# Mutating a nanobody against a Sel1 repeat protein

The starting design was a nanobody whose CDR2 and CDR3 loops sat against a largely helical surface of a Sel1 repeat family protein from Avibacterium paragallinarum.

Target: MVLLSFTVLGATPVFSQLNEDLIEQAILSGGEPLQQAFEAADRGEWHKAAKLFPPLAEQGNVGAQFMLAAMFNEGMGVKQDFQQATKWYAKAAEQGLAEAQFSLANAYHEGKGVKTR

Starting binder: QVKLEESGGGLVQAGGSLRLSCAASERTNFPPNMAWFRQAPGAEREFVAVINLIQRLTYYADSVKGRFTISRDNAKVTVYLQMNNLKREDTAVYFCAVSQKFRVVREAEEYDYWGQGTQVTVSS

Modelled complex:
């Protein structure tokens, strides 16, 4: 069991921390619940998607934030609400999602869901 | 309708590198999956790499893992495949493809639009 002696010799706290961080990042990237949400969207099951995306978006998942914004923008599974759409696009854009930055720019250009007063 | 244009193929010696580019035309919808597939003569088309732009995830075929890197230019609708440490087995026509599915997809049947392909030939 030669590998065990190497892991004991002082790299363990940093490697253990990084491994746990990677596991947490995989969970935060939305394992089973996120896959179910995107599957529902792919099938056009927007009422199911509307139940699944909000908690993922609240937890900071950028894909869920973008999808929830698009759903509010188009009224898919939720009542159309441009202010909610812009709110969620802005959160996803803040995380650097180019698709959300583009959608937010369009909202400003068209005066949808933004302060115009 | 998405139009795809590949570039960057060519002849390279084993151990060398190439970078493929795929430019997607303007689109009214986001194509969440942008992928590379390849086809050697007499073989079936095989998955190489995918980037899912909405989930911000990448996946690679086992045969290219650690040698190939898929990436995107955030300012352009362009995806790249950096191919390092090329082997004769990498010789194929490389195709860019996009899928409108939101989940990550790696099966060719899930891809809606295809480029014409670019030849990569790895010599010994």
């Amino acid at each position: 069991m030669v590998l065990l002696s190497f892991t004991v010799l002082g790299a363990t706290p940093v490697f253990s921390q990084l491994n746990e961080d990677l596991i947490e990042q995989a969970i935060l990237s939305g394992g089973e619940p996120l896959q179910q949400a995107f599957e529902a969207a792919d099938r056009g099951e927007w009422h199911k998607a509307a139940k699944l995306f909000p908690p993922l978006a609240e937890q900071g998942n950028v894909g869920a934030q973008f999808m929830l914004a698009a759903m509010f923008n188009e009224g898919m599974g939720v009542k159309q609400d441009f202010q909610q759409a812009t709110k969620w696009y802005a959160k996803a854009a803040e995380q650097g999602l180019a698709e959300a930055q583009f959608s937010l720019a369009n909202a400003y250009h068209e005066g949808k869901g933004v302060k115009t007063r | 309708q998405v139009k795809l244009e590949e570039s960057g193929g060519g002849l390279v010696q084993a151990g060398g590198s190439l970078r493929l580019s795929c430019a997607a035309s303007e689109r009214t919808n986001f194509p969440p999956n942008m992928a590379w597939f390849r086809q050697a003569p007499g073989a079936e088309r095989e998955f190489v790499a995918v980037i899912n732009l909405i989930q911000r995830l990448t996946y690679y075929a086992d045969s290219v893992k650690g040698r190939f890197t898929i990436s995107r230019d955030n300012a352009k609708v362009t995806v790249y495949l950096q191919m390092n440490n090329l082997k004769r087995e990498d010789t194929a026509v490389y195709f860019c493809a996009v899928s409108q599915k939101f989940r990550v997809v790696r099966e060719a049947e899930e891809y809606d639009y295809w480029g014409q392909g670019t030849q990569v030939t790895v010599s010994s």

Binder Ile54, Gln55 and Phe102 surrounded target Phe38, the CDR3 backbone hydrogen-bonded to target Asp42, and framework Arg72 formed a salt bridge with target Glu99. Numbering is sequential along each chain, with no antibody scheme.

All structures and binding effects here were computed predictions, not measurements. Each step mutated the reference, meaning the best binder so far.

## Step 1: methionine in place of Gln55

Gln55 rested against target Phe38. Carrying methionine, the binder was predicted to attach far less firmly. No reliable pose emerged to explain why.

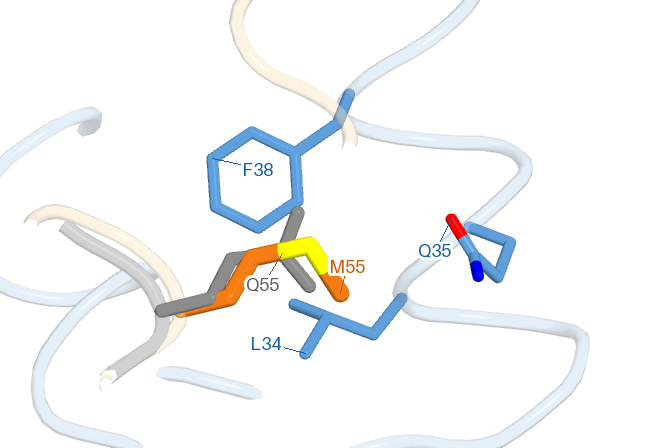
Methionine (orange) replacing Gln55 (gray), overlaid on the earlier pose by target Leu34, Gln35 and Phe38 (blue). Throughout, dashed lines are the polar contacts of just the one model drawn; the discussion ignores those that don't recur across predictions.

## Step 2: serine in place of Ile54

Ile54 touched target Phe38, Phe66 and Glu99. For serine, binding was expected to fall. The pose was uncertain, but a small polar residue probably covered those aromatic rings poorly.

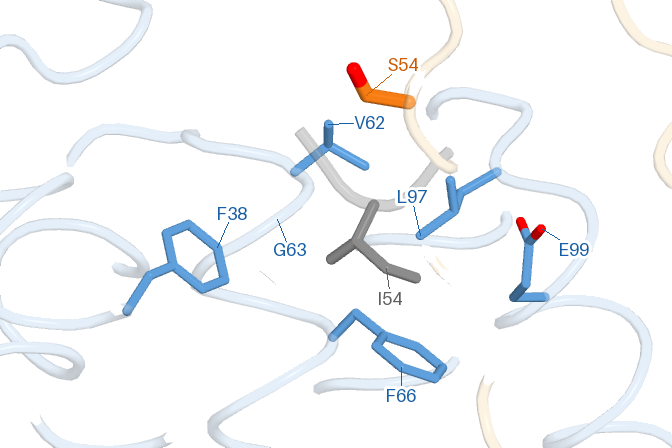
Serine replacing Ile54, overlaid near target Phe38 and Phe66.

## Step 3: arginine in place of Lys101

Lys101 lay against target Asp42. With arginine, predicted affinity fell sharply. Keeping the charge was apparently insufficient, though no dependable structure showed why.

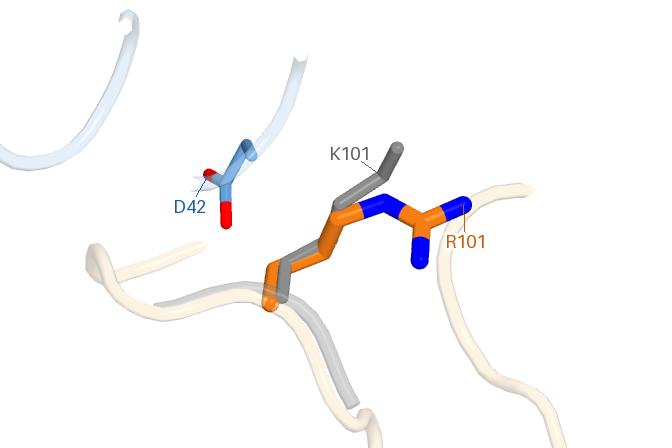
Arginine replacing Lys101, overlaid near target Asp42.

## Step 4: glycine in place of Arg56

Arg56 contacted target Val62 and Leu97 and hydrogen-bonded to the Gln95 backbone. Once glycine was introduced, the design became a tighter predicted binder and the new reference.

Gly56 only grazed Leu97, but the binder shifted. Ile54 reached target Met67, Phe102 reached target Trp46, and Arg103 met target Phe38 while losing its backbone bond to Asp42. Removing a long side chain may have let the hydrophobic residues settle closer.

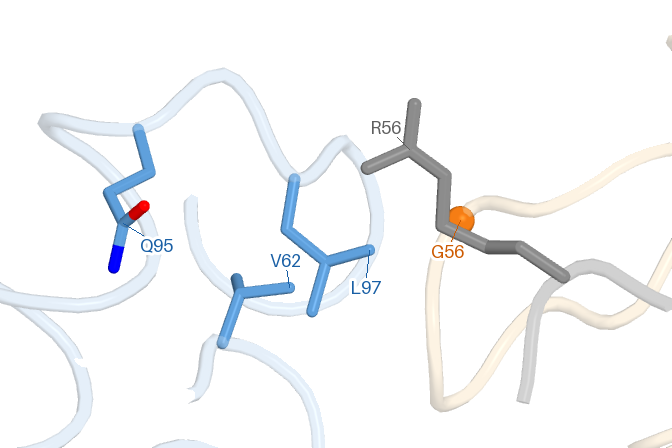
Glycine replacing Arg56, near target Val62, Gln95 and Leu97.

## Step 5: arginine in place of Gly56, glutamine in place of Asp112

Gly56 brushed target Leu97, while Asp112 had no lasting contact. The pair was computed to be strongly unfavorable and gave no trustworthy pose. Restoring arginine plausibly undid the previous gain, but glutamine's share was unknown.

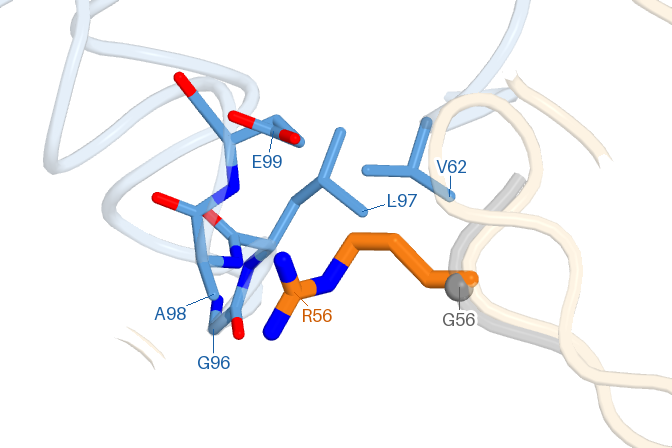
Arginine replacing Gly56, overlaid near target Val62 and Leu97.

## Step 6: leucine in place of Arg106, arginine in place of Glu107

Neither CDR3 residue had a consistent target partner. Carrying both mutations, the binder was predicted to attach more firmly and became the reference.

Leu106 packed against target Ile23 and Glu24, its backbone hydrogen-bonding to Glu24, while Arg107 formed a salt bridge with target Asp21. The pair seemed to suit a helix mixing hydrophobic and acidic side chains.

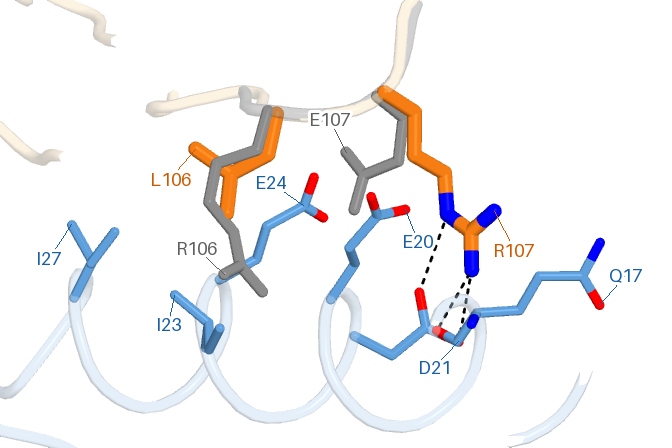
Leucine and arginine replacing Arg106 and Glu107, overlaid on the new pose by target Asp21, Ile23 and Glu24.

## Step 7: arginine in place of Phe30, methionine in place of Gln55

Phe30 skimmed target Glu99, and Gln55 touched target Phe38. Binding was expected to fall steeply, and no pose was convincing. Methionine had already hurt alone, so arginine was not necessarily responsible.

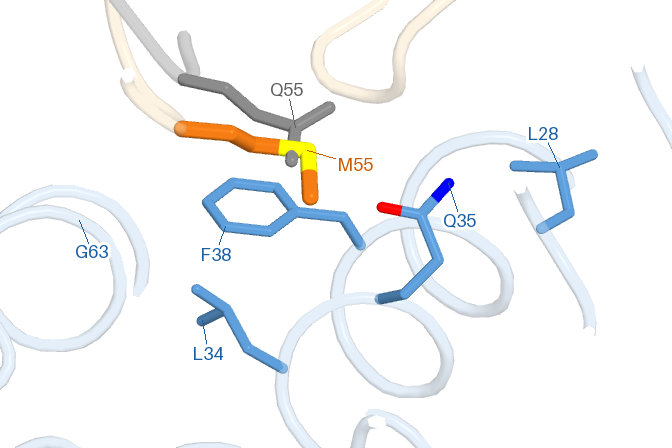
Methionine replacing Gln55, near target Phe38 and Gly63.

## Step 8: threonine in place of Asn29, serine in place of Leu53, isoleucine in place of Val104

Asn29 lacked a stable contact, Leu53 touched target Glu99, and Val104 touched target Ile27. With all three mutations, predicted affinity rose, making this the reference.

Those contacts stayed the same, while Gln55 gained target Gly63. Serine may have suited the acidic neighbor, or isoleucine may have covered Ile27 better, but no mutation was isolated.

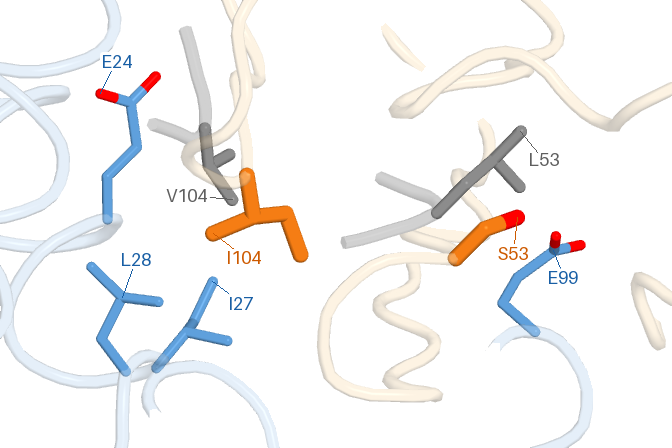
Isoleucine and serine replacing Val104 and Leu53, near target Ile27 and Glu99.

## Step 9: isoleucine in place of Phe30, glutamate in place of Gly56

Phe30 and Gly56 lightly touched target Glu99 and Leu97, respectively. Once mutated, the design became a much weaker predicted binder. Ile30 packed against Glu99, but Glu56 only grazed target Val62 and Leu97, and Gln55 lost Gly63. A charge beside those nonpolar residues may have been costly.

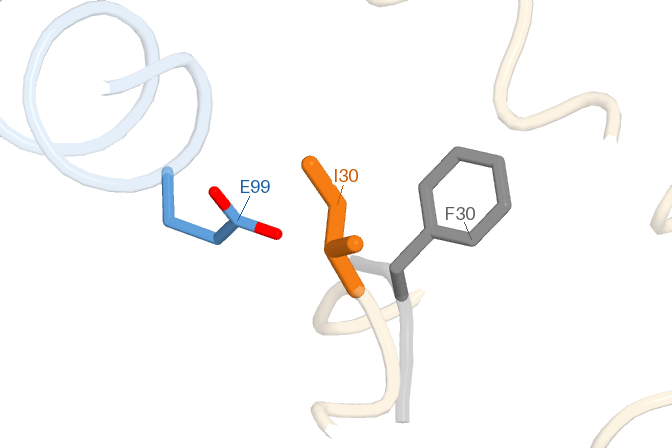
Isoleucine replacing Phe30, near target Glu99.

## Step 10: phenylalanine in place of Ile54

Ile54 nestled among target Phe38, Phe66 and Met67. Phenylalanine was modelled as highly unfavorable. It kept those partners, but the binder moved, separating Arg72 from target Glu99 and Phe102 from target Trp46. The ring was probably too bulky.

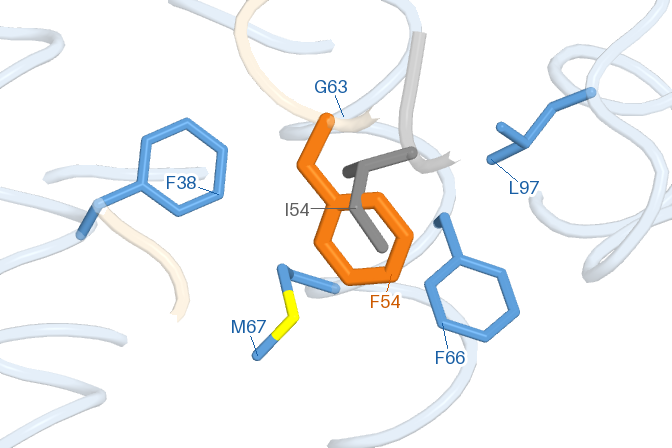
Phenylalanine replacing Ile54, near target Phe38, Phe66 and Met67.

## Step 11: tryptophan in place of Gly56, lysine in place of Arg103, phenylalanine in place of Val105

Gly56 and Val105 brushed target Leu97 and Glu24, respectively. Arg103 touched target Phe38 and formed a salt bridge with Asp42. Carrying these mutations, the binder was predicted to attach far less firmly. Crowding was plausible, but no reliable pose identified a cause.

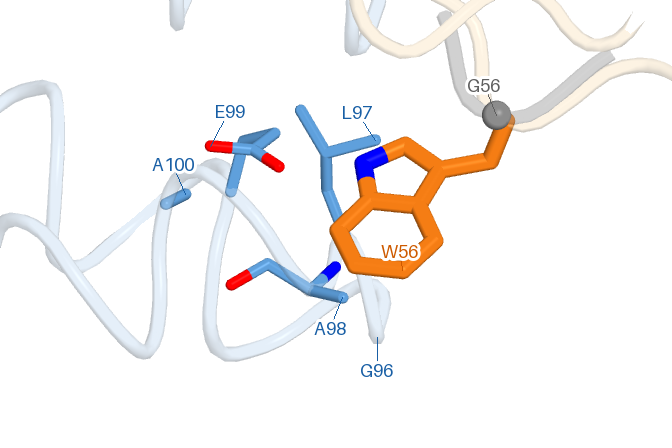
Tryptophan replacing Gly56, overlaid near target Leu97 and Glu99.

## Step 12: tryptophan in place of Gln55

Gln55 sat against target Phe38 and Gly63. For tryptophan, binding was expected to drop sharply. Its placement was unresolved, though the large ring may not have fitted.

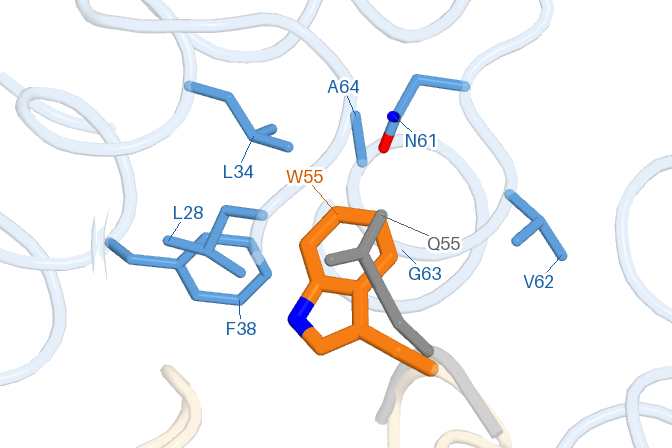
Tryptophan replacing Gln55, overlaid near target Phe38 and Gly63.

## Step 13: asparagine in place of Ser53, threonine in place of Ile54, valine in place of Phe102

Ser53 touched target Glu99, while Ile54 and Phe102 covered the patch around target Phe38 and Met67. With these mutations, predicted affinity fell. Asn53 made only glancing contacts, Thr54 lost target Phe66, and Val102 lost target Ala41 and Trp46. Reduced hydrophobic coverage was a likely cause.

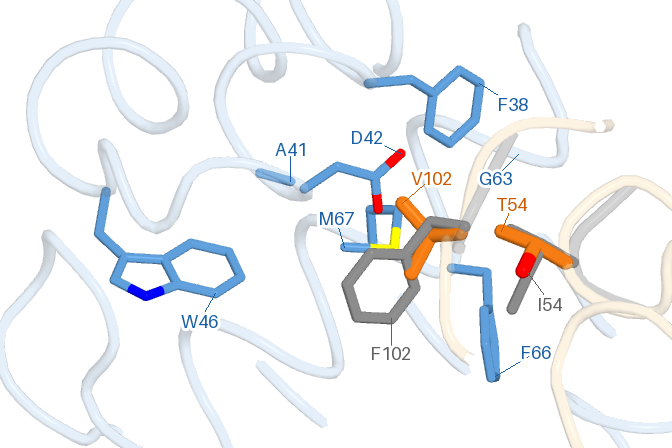
Valine and threonine replacing Phe102 and Ile54, near target Phe38, Trp46 and Phe66.

## Step 14: lysine in place of Tyr59

Tyr59 lay on target Ile23 and Ile27. Once lysine went in, the design became a far weaker predicted binder. Lys59 formed salt bridges with target Asp21 and Glu24, but the pose shifted and Phe102 lost target Trp46. The charge pairs apparently could not replace the hydrophobic packing.

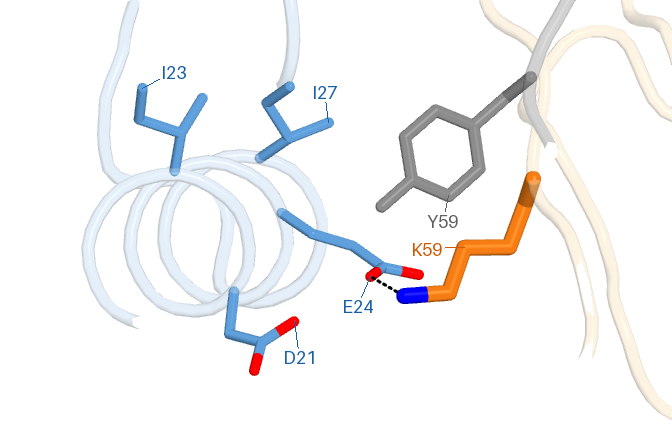
Lysine replacing Tyr59, near target Asp21, Ile23, Glu24 and Ile27.

## Step 15: proline in place of Ser53

Ser53 rested on target Glu99. Proline was computed to be very unfavorable. It scarcely reached Glu99, while Gln55 lost target Gly63 and Phe102 lost target Trp46. Its rigid backbone may have distorted CDR2.

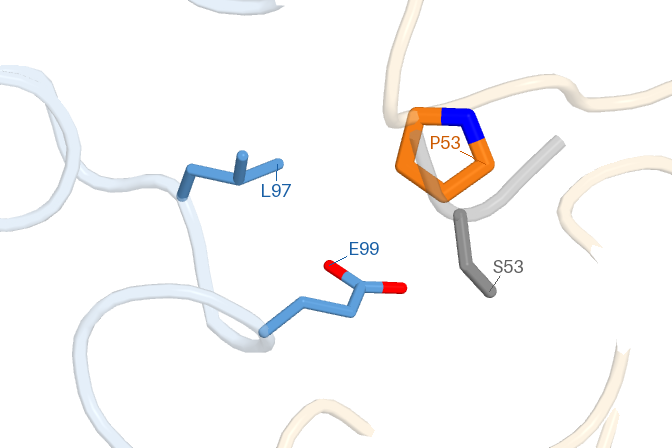
Proline replacing Ser53, near target Leu97 and Glu99.

## Step 16: methionine in place of Phe30, valine in place of Leu57

Phe30 grazed target Glu99, and Leu57 grazed target Ile27. Carrying both mutations, the binder was predicted to attach less firmly. Val57 packed against Ile27, but Glu99 traded its salt bridge with binder Arg72 for a hydrogen bond with binder Asn74, possibly a poor exchange.

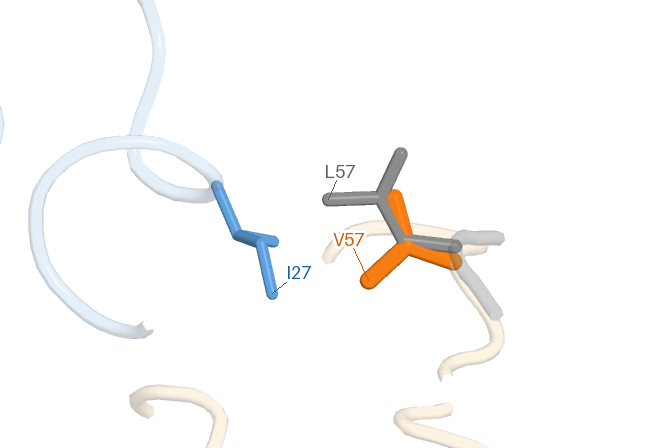
Valine replacing Leu57, near target Ile27.

## Step 17: serine in place of Gln55

Gln55 spanned target Phe38 and Gly63. For serine, binding was expected to fall greatly. Ser55 kept only Phe38, while Phe102 lost target Trp46 and Ile104 lost target Ile27. Glutamine's reach may have helped seat both loops.

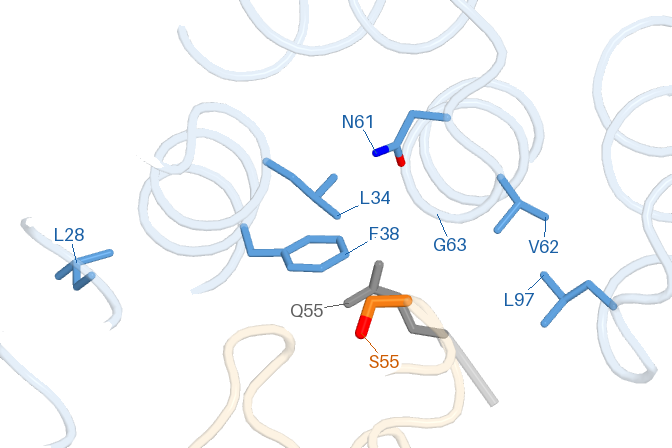
Serine replacing Gln55, near target Phe38 and Gly63.

## Step 18: glycine in place of Gln55, glutamate in place of Arg107

Gln55 touched target Phe38 and Gly63, and Arg107 now lay against target Glu20. With both mutations, predicted affinity dropped steeply. Neither new residue held a contact, the binder shifted, and Arg103 lost its salt bridge to target Asp42. Lost packing and repulsion from the acidic helix could both have contributed.

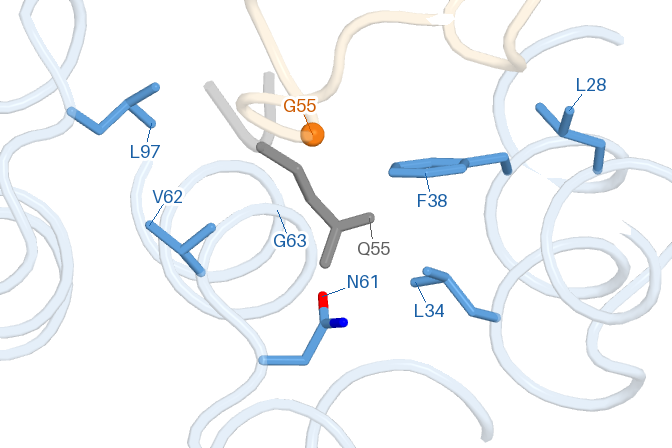
Glycine replacing Gln55, near target Phe38 and Gly63.

## What this target wants from a binder

The best design came from step 8 and carried Thr29, Ser53, Gly56, Ile104, Leu106 and Arg107. It was predicted to bind far better than the start, with moderate confidence in its interface.

Final binder: QVKLEESGGGLVQAGGSLRLSCAASERTTFPPNMAWFRQAPGAEREFVAVINSIQGLTYYADSVKGRFTISRDNAKVTVYLQMNNLKREDTAVYFCAVSQKFRIVLRAEEYDYWGQGTQVTVSS

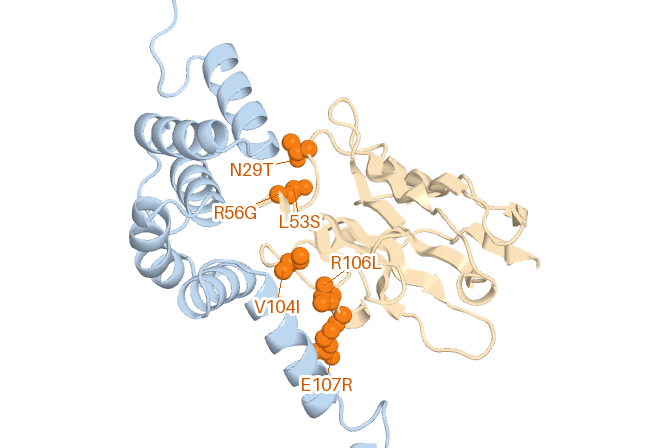
The final complex, with the target pale blue, the binder pale orange and mutated side chains as orange spheres.

The predictions favored a closely fitted core around target Phe38: a medium-sized hydrophobic residue at binder position 54, an aromatic ring at 102, and glutamine at 55, where both smaller and more hydrophobic replacements fared badly. Nearby, they favored glycine at 56 and accepted serine at 53.

Along target Ile23 and Ile27, they favored hydrophobic cover from binder Tyr59, Ile104 and Leu106. The target's acidic residues were met by positive side chains, with binder Arg72 at Glu99, Lys101 and Arg103 at Asp42, and Arg107 near Glu20. Support for positions 102 to 107 came only from contacts and combined mutations, and Arg72 was never varied.

The predictions argued against proline at 53, a ring or small polar residue at 54, long side chains at 56, lysine at 59 and arginine at 101. Even new salt bridges did not pay off when the core packing loosened.